Substitutions in a minibinder against a rosid ADP-ribosyl cyclase/cyclic ADP-ribose hydrolase

The binder covers a largely hydrophobic surface of this rosid ADP-ribosyl cyclase/cyclic ADP-ribose hydrolase, where a helix lies beside several strands and loops form a more polar rim. It has 67 residues and meets the target through helices 2 and 3 and the loop between them.

Target sequence: MAFPIHQGVSFSSSTPQWDYDVFLSFRGEDTRNGFTGHLYQALCDNGINTFIDNDLQRGEEISVELVKAIKSSMISIIIFSQNYAFSSWCLEELVEILNCKQNGQLVLPVFYKVDPSKVRKQEGKFKLAMAKHENKFKNNTEKVQRWRAALNEAASLSGWHYEDGYVSNN

Starting binder: MSAEERFREVIRRILERGGSREEMWEAFREELAKFPPYPESEESRRRILAIFARFLKSLRELLRRRQ

Predicted structure:
């Protein structure tokens, strides 16, 4: 069955359909009641449809529903904070966000009071987090190496470096 | 004119001329540089986040135009 839709000007302009303008990836323990909460409010005040997963109990694996939310978001914002990499959930989100970047979605890191180079090189708190994961996931080194690669890639993107008492770019 | 209104006008002009993500980033950095660096107040944080939200709005508009 053919649908007779305006075929006289037939070239495809393929625009991804999205359910959200913004997806927020963050460590709730660090920023839920501060920076991320304030950011979410500012986005809402500006009519930016934002996915924030504050009310769900997080396990170690992300759900199909979460993956769908990431895939249907125009912009993914990653709020790197002191304890971000301690959460395997956050690291799994990060991997999926970077997979979606390959499909044209925009990825925007925010380095909230963390040095971008420490994230990229997995130093300081990020070193401790990855050592913990290496020990816990000794039988799945590929998973931990994917997380390391994801941190390196995301921290190499242009982003917003938010310092104590200052605001600067990476 | 408020910082937010000024930034909105800057963004509008960038969008009208088909500007880039890099121009949006530069405009955002220039606007943030007008805030005192320390001590940070709740008010300056609120204003900074409002400007960041406006910046994200501009990126949304830019992506919509790349049909």
């Amino acid at each position: 069955m053919a649908f007779p839709i305006h075929q006289g000007v037939s070239f495809s302009s393929s625009t991804p359909q999205w359910d959200y303008d913004v997806f927020l990836s963050f460590r709730g323990e660090d920023t839920r009641n501060g920076f991320t909460g304030h950011l979410y409010q500012a986005l809402c005040d500006n009519g930016i449809n934002t996915f924030i997963d504050n009310d769900l109990q997080r396990g170690e694996e992300i759900s199909v529903e979460l993956v769908k939310a990431i895939k249907s978001s125009m912009i993914s914002i990653i709020i790197f904070s002191q304890n971000y990499a301690f959460s395997s959930w956050c690291l799994e989100e990060l991997v999926e966000i970077l997979n979606c970047k390959q499909n044209g979605q925009l990825v925007l890191p925010v380095f909230y009071k963390v040095d971008p180079s420490k994230v990229r090189k997995q130093e300081g708190k990020f070193k401790l987090a990855m050592a913990k994961h290496e020990n816990k996931f000794k039988n799945n080194t590929e998973k931990v190496q994917r997380w390391r690669a994801a941190l390196n890639e995301a921290a190499s993107l242009s982003g917003w470096h938010y310092e104590d008492g200052y605001v600067s770019n990476n | 004119m408020s910082a937010e209104e000024r930034f909105r006008e800057v963004i509008r002009r960038i969008l009208e001329r088909g500007g880039s993500r890099e121009e949006m980033w530069e405009a955002f950095r220039e606007e943030l540089a007008k805030f005192p660096p320390y001590p940070e107040s709740e008010e300056s944080r609120r204003r900074i986040l409002a400007i960041f939200a406006r910046f994200l709005k501009s990126l949304r508009e830019l992506l919509r135009r790349r049909q």

All structures and binding outcomes here come from computation, not measurement. Each variant is made from, and compared with, the parent, meaning the best design so far.

1. What does Leu63→Ala do in helix 3? Prediction: Computed binding goes down. Leucine rests on target Met74, whereas alanine only grazes target Trp18. The binder shifts, and its Trp25 and Phe28 leave target Trp160, suggesting that a larger side chain here steadies the pose.

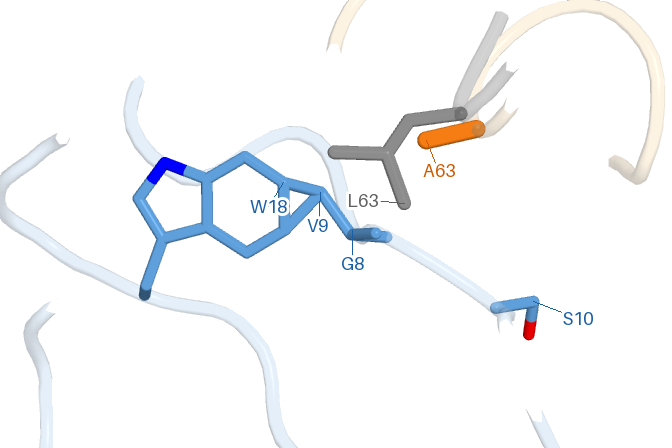
Leu63→Ala near target Trp18, with the old binder laid onto the new pose, the old side chain gray, the new one orange and target residues blue. These views use one predicted model apiece and draw its polar contacts as dashes; some don't hold up in repeat predictions, and the text doesn't count them.

2. How does Arg60→Tyr fare in helix 3? Prediction: Computed binding drops sharply. Tyrosine lies against target Asp21, Ile48 and Met74, but gives up arginine's salt bridge to Asp21 and hydrogen bond to the target Gly47 backbone. The binder moves, perhaps to accommodate the rigid ring.

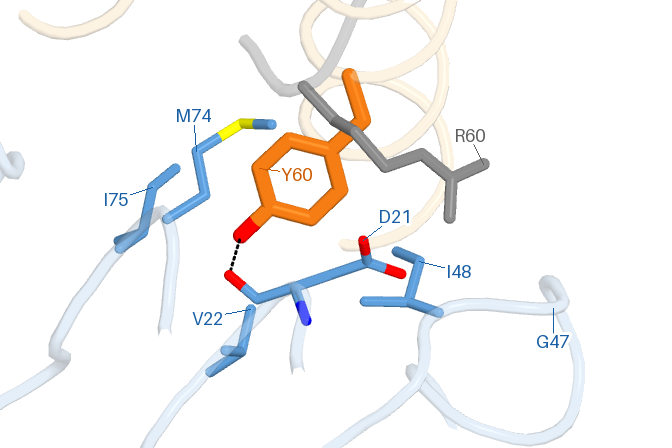
Arg60→Tyr with target Asp21, Gly47, Ile48 and Met74.

3. What about Phe35→Leu in the binder's loop? Prediction: Computed binding goes up, and this variant becomes the parent. Neither side chain touches the target consistently, so the effect is probably indirect. Among the changes elsewhere, binder Glu42, Arg45 and Ile48 gain contacts with target His38, Phe35 and Tyr162, respectively.

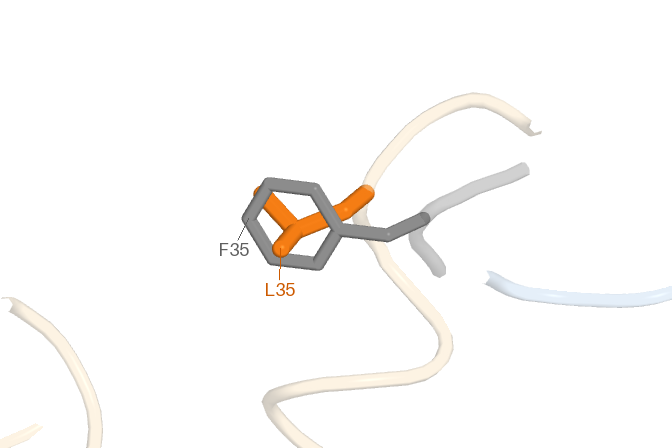
Binder Phe35→Leu, with no target residue near enough to draw.

4. What if Ala33→His in helix 2 joins Leu49→Ile and Arg60→Tyr in helix 3? Prediction: Modelled binding is reduced. His33 adds a hydrogen bond to the target Gly159 backbone, Ile49 loses leucine's contact with target Trp160, and Tyr60 replaces the salt bridge to target Asp21 with a hydrogen bond. Tyr60 is unfavorable alone in an earlier parent, but its share here is uncertain.

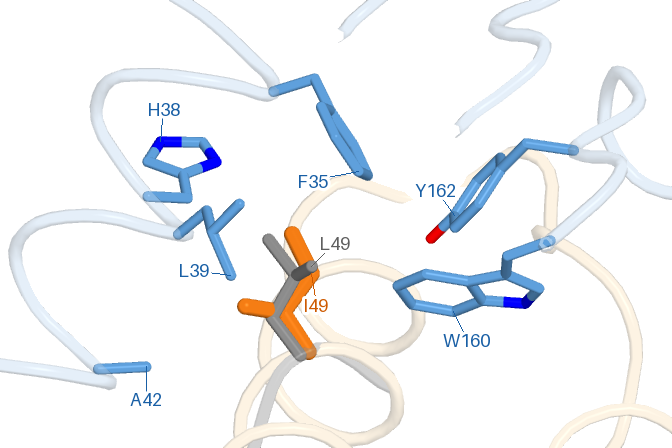
Leu49→Ile with target Phe35, His38, Leu39 and Trp160.

5. Does Leu32→Met in helix 2 make a difference? Prediction: Computed binding falls. Both side chains touch target Trp160, so the local contacts offer little explanation. Elsewhere, binder Ile48 loses target Tyr162, and binder Leu56 loses target Leu43.

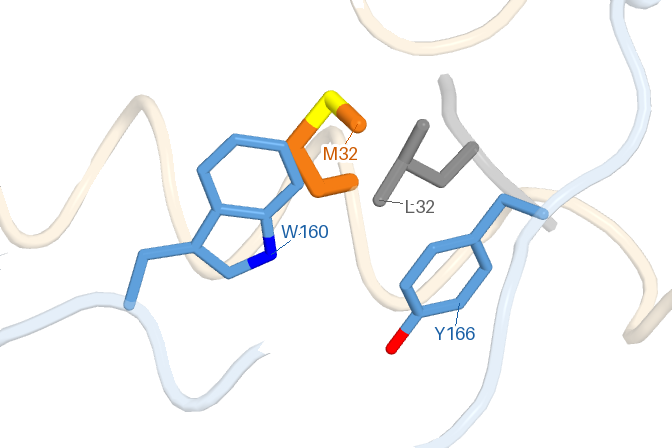
Leu32→Met with target Trp160 and Tyr166.

6. What follows from Phe28→Asp in helix 2? Prediction: Modelled binding is greatly reduced. Phenylalanine lies against target Trp160, while the aspartate variant cannot be placed reliably. A small charged group probably suits this aromatic neighborhood poorly.

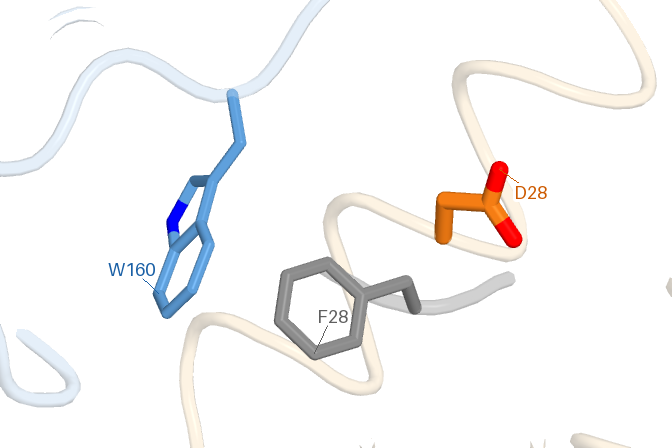
Phe28→Asp beside target Trp160, with the variant laid onto the earlier design's pose.

7. How does Leu32→Tyr compare with the parent? Prediction: Computed binding goes down. Tyrosine keeps target Trp160, reaches target Leu108 and Gly159, and hydrogen-bonds to the target Pro109 backbone. However, the binder shifts and its Trp25 leaves target Ser158, Gly159 and Trp160. The added bulk seems to gain contacts at another residue's expense.

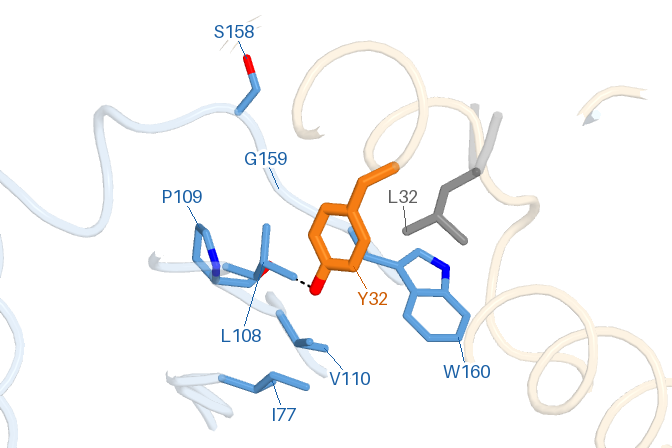
Leu32→Tyr with target Leu108, Pro109, Gly159 and Trp160, the old binder laid onto the new pose.

8. What does Arg60→Val do? Prediction: Modelled binding is improved, and the substitution is carried forward. Valine simply touches target Asp21, without arginine's salt bridge or its contacts with target Gly47 and Met74. Binder Glu40, Ile48 and Lys57 gain contacts with target Asp164, Gly165 and Asn46, respectively. A compact residue may let the helix settle in a way that arginine and tyrosine do not.

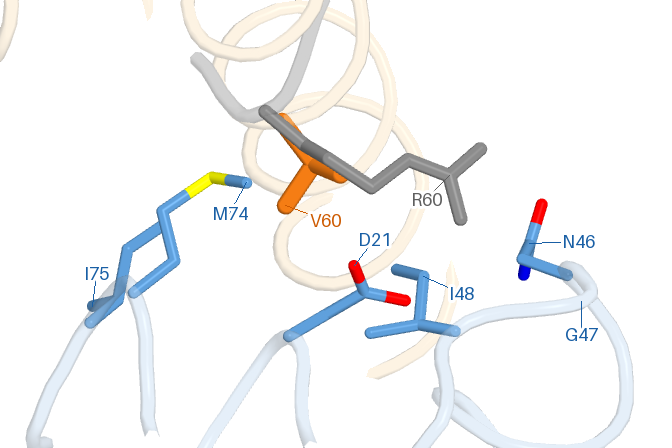
Arg60→Val with target Asp21, Gly47 and Met74.

9. What happens with Leu59→Ser in helix 3? Prediction: Computed binding falls steeply. Leucine covers target Ile75 and Leu106, whereas serine makes no lasting contact, and the pose changes. These hydrophobic strand residues appear to need a nonpolar partner long enough to reach them.

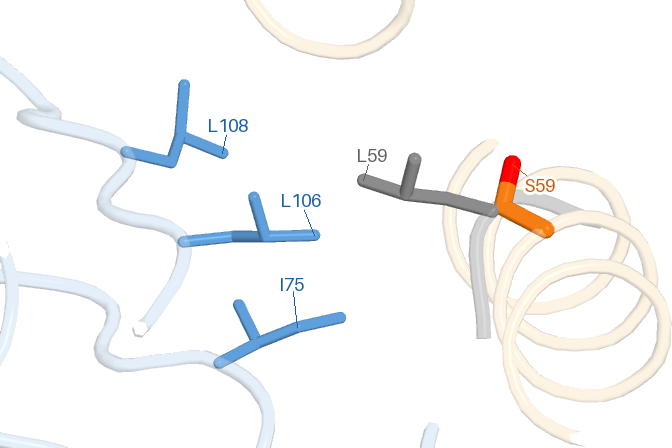
Leu59→Ser with target Ile75, Leu106 and Leu108.

10. And Leu49→His in helix 3? Prediction: Modelled binding is reduced. Histidine retains leucine's contacts with target Phe35, His38, Leu39 and Trp160, and adds a hydrogen bond to the Leu39 backbone. Yet the binder shifts and its Trp25 leaves target Ser158, suggesting that a polar ring fits this mostly hydrophobic site less well.

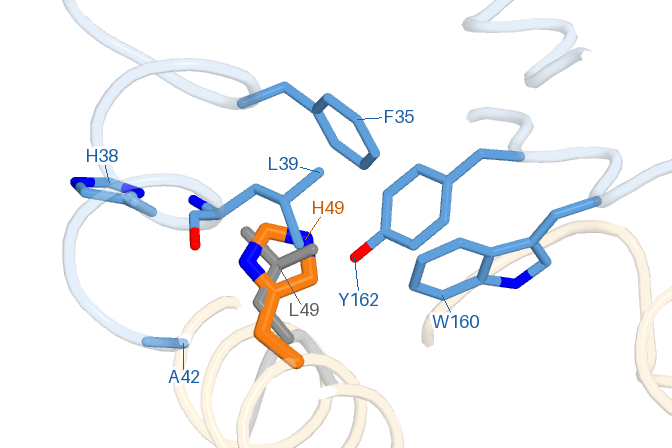
Leu49→His with target Phe35, His38, Leu39 and Trp160.

11. What is the effect of Arg45→Ala in helix 3? Prediction: Computed binding is essentially unchanged, and the parent stays. Arginine touches target Phe35 and hydrogen-bonds to target His38, while alanine only brushes target Tyr162. Arginine's contacts here seem dispensable.

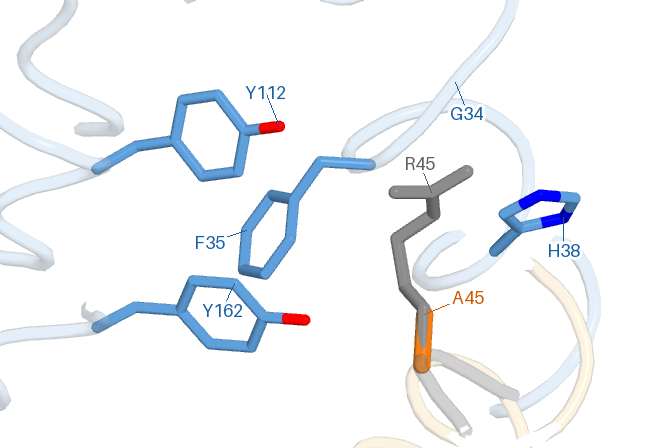
Arg45→Ala with target Phe35, His38 and Tyr162.

12. How does Trp25→His fare in helix 2? Prediction: Computed binding goes down. Tryptophan spans target Leu108, Ser158, Gly159 and Trp160 and hydrogen-bonds to the Ser158 backbone. Histidine, in a shifted pose, touches only target Leu106. Its smaller ring probably cannot cover the same patch.

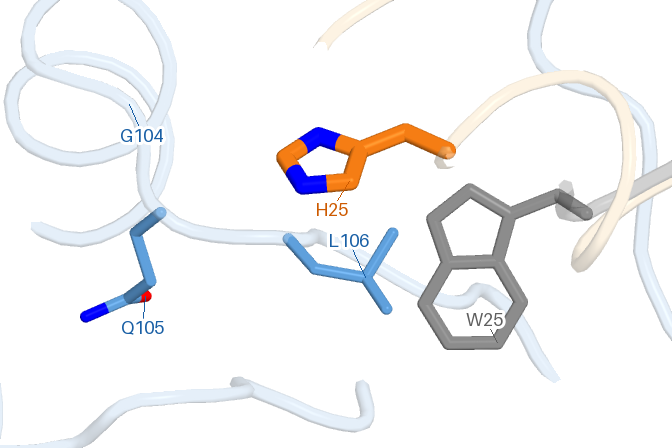
Trp25→His with target Gly104, Gln105 and Leu106, the old binder laid onto the new pose.

13. What about Leu49→Lys? Prediction: Modelled binding is greatly reduced. Lysine keeps target Phe35, His38 and Leu39 but loses target Trp160, and the binder moves. Burying a charge here likely costs more than burying histidine's polar ring.

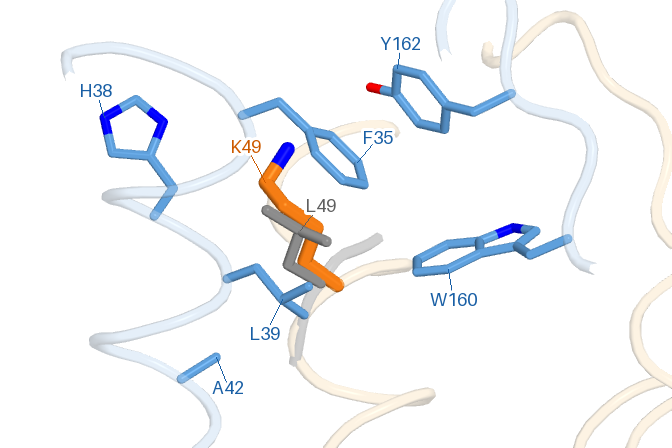
Leu49→Lys with target Phe35, His38, Leu39 and Trp160.

14. Does Arg46→Gln in helix 3 make a difference? Prediction: Computed binding declines. Arginine hydrogen-bonds to target His38 and Gln41, whereas the shorter glutamine hardly reaches His38. The pose shifts, so those bonds may help hold the two chains in register.

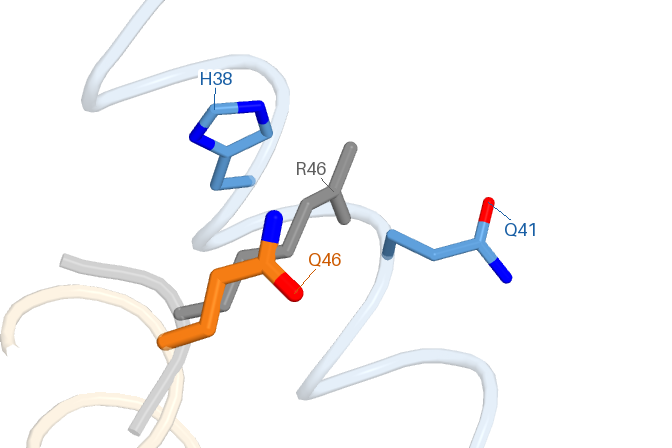
Arg46→Gln with target His38 and Gln41.

15. What if Arg21→Pro and Leu32→Ala in helix 2 accompany Tyr38→Phe in the loop? Prediction: Computed binding goes up, and all three pass into the parent. Pro21 gives up a hydrogen bond to the target Val107 backbone and skims target Leu106. Ala32 keeps target Trp160 but loses target Val167. Phe38 trades target Tyr166 for target Tyr162 and Asp164, and its backbone hydrogen-bonds to that of target Gly165. Binder Arg29 also gains target Ser158 and Gly159. No single substitution can take the credit.

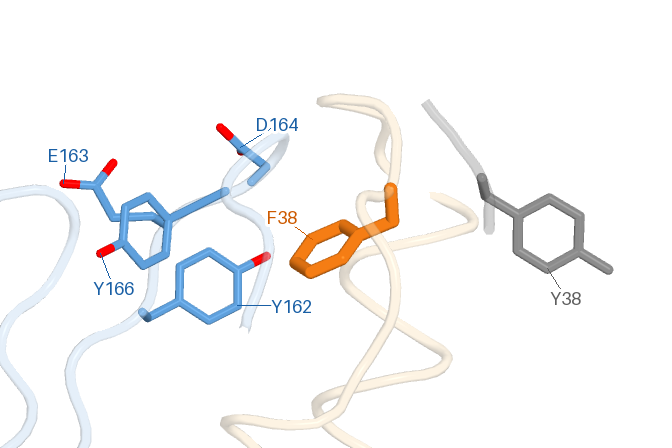
Tyr38→Phe with target Tyr162, Asp164 and Tyr166.

16. How do Lys34→Thr in helix 2, Leu35→His in the loop and Leu59→Trp in helix 3 fare together? Prediction: Computed binding drops sharply. Binder positions 34 and 35 have no stable target contact before or after. Trp59 keeps target Leu106 but loses target Ile75, while binder Phe52 and Leu56 lose target Val110 and Leu43. Tryptophan may be too bulky, though the other substitutions could contribute.

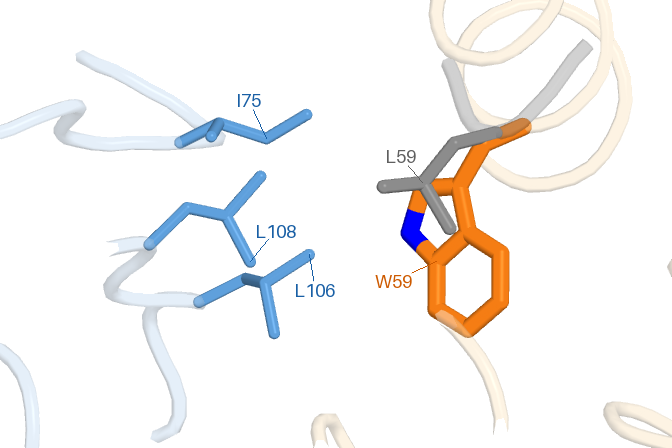
Leu59→Trp with target Ile75, Leu106 and Leu108.

17. What does Lys57→His do in helix 3? Prediction: Modelled binding is about the same, so lysine stays. Its contact with target Asn46 gives way to glancing contacts with target Asn46 and Ile48, suggesting some tolerance at this position.

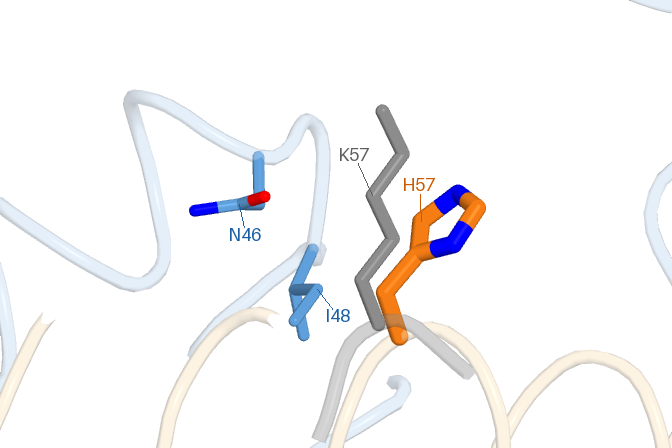
Lys57→His with target Asn46 and Ile48.

18. What happens with Leu63→Phe? Prediction: Computed binding holds roughly level, and leucine is retained. Phenylalanine keeps target Met74 and exchanges target Ile75 for target Trp18 and Gly104. Unlike alanine, it appears large enough to stand in for leucine.

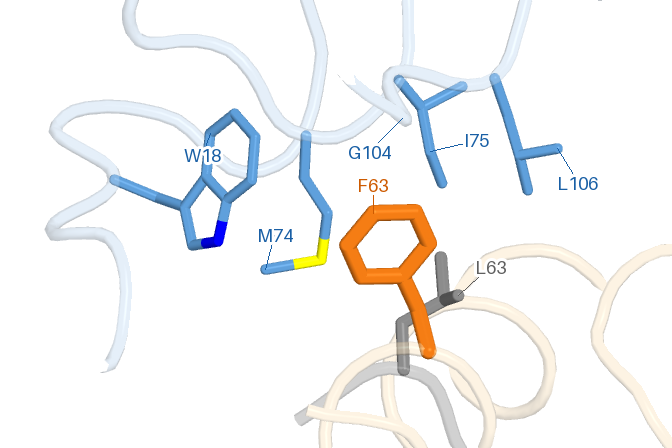
Leu63→Phe with target Trp18, Met74, Ile75 and Gly104.

19. What is the effect of Phe52→Tyr in helix 3? Prediction: Modelled binding is greatly reduced. Phenylalanine nestles among target Leu39, Ile77, Val110 and Trp160, of which tyrosine keeps only Trp160. Binder Trp25 and Arg29 also lose their hydrogen bonds to the target backbone. This hydrophobic pocket probably cannot accommodate the added hydroxyl.

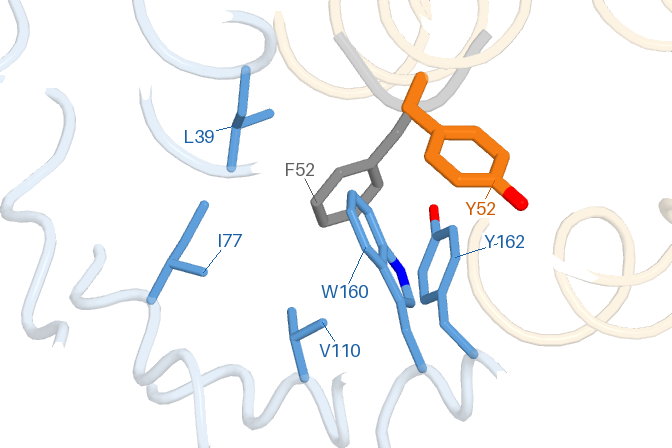
Phe52→Tyr with target Leu39, Ile77, Val110 and Trp160.

The best design overall is variant 15, which carries Arg21→Pro, Leu32→Ala, Phe35→Leu, Tyr38→Phe and Arg60→Val. Its predicted binding is greatly improved over the start, and its interface is modelled with confidence.

Final binder: MSAEERFREVIRRILERGGSPEEMWEAFREEAAKLPPFPESEESRRRILAIFARFLKSLVELLRRRQ

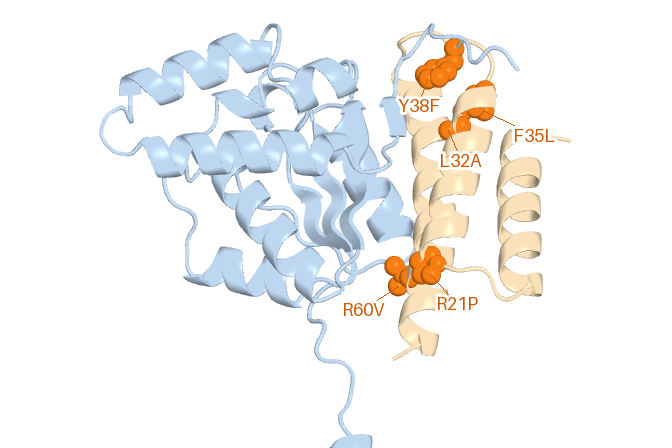
The final complex, with the target pale blue, the binder pale orange and side chains that differ from the start as orange spheres.

Against this target, the predictions favor a closely fitted hydrophobic core. Binder Trp25, Phe28 and Phe52 gather aromatic rings around target Trp160, Leu49 lies on the target helix, and Leu59 covers target Ile75 and Leu106. Binder position 63 accepts leucine or phenylalanine against target Met74.

Around that core, they favor arginine at binder position 46 for hydrogen bonding to target His38, compact valine at 60, and leucine at 35. Binder Pro21, Ala32 and Phe38 are supported only as a set, while positions 45 and 57 tolerate alanine and histidine, respectively. The predictions disfavor charge at binder positions 28 and 49, histidine at 25 or 49, a hydroxyl at 52, serine at 59, alanine at 63, methionine or tyrosine at 32, and tyrosine at 60.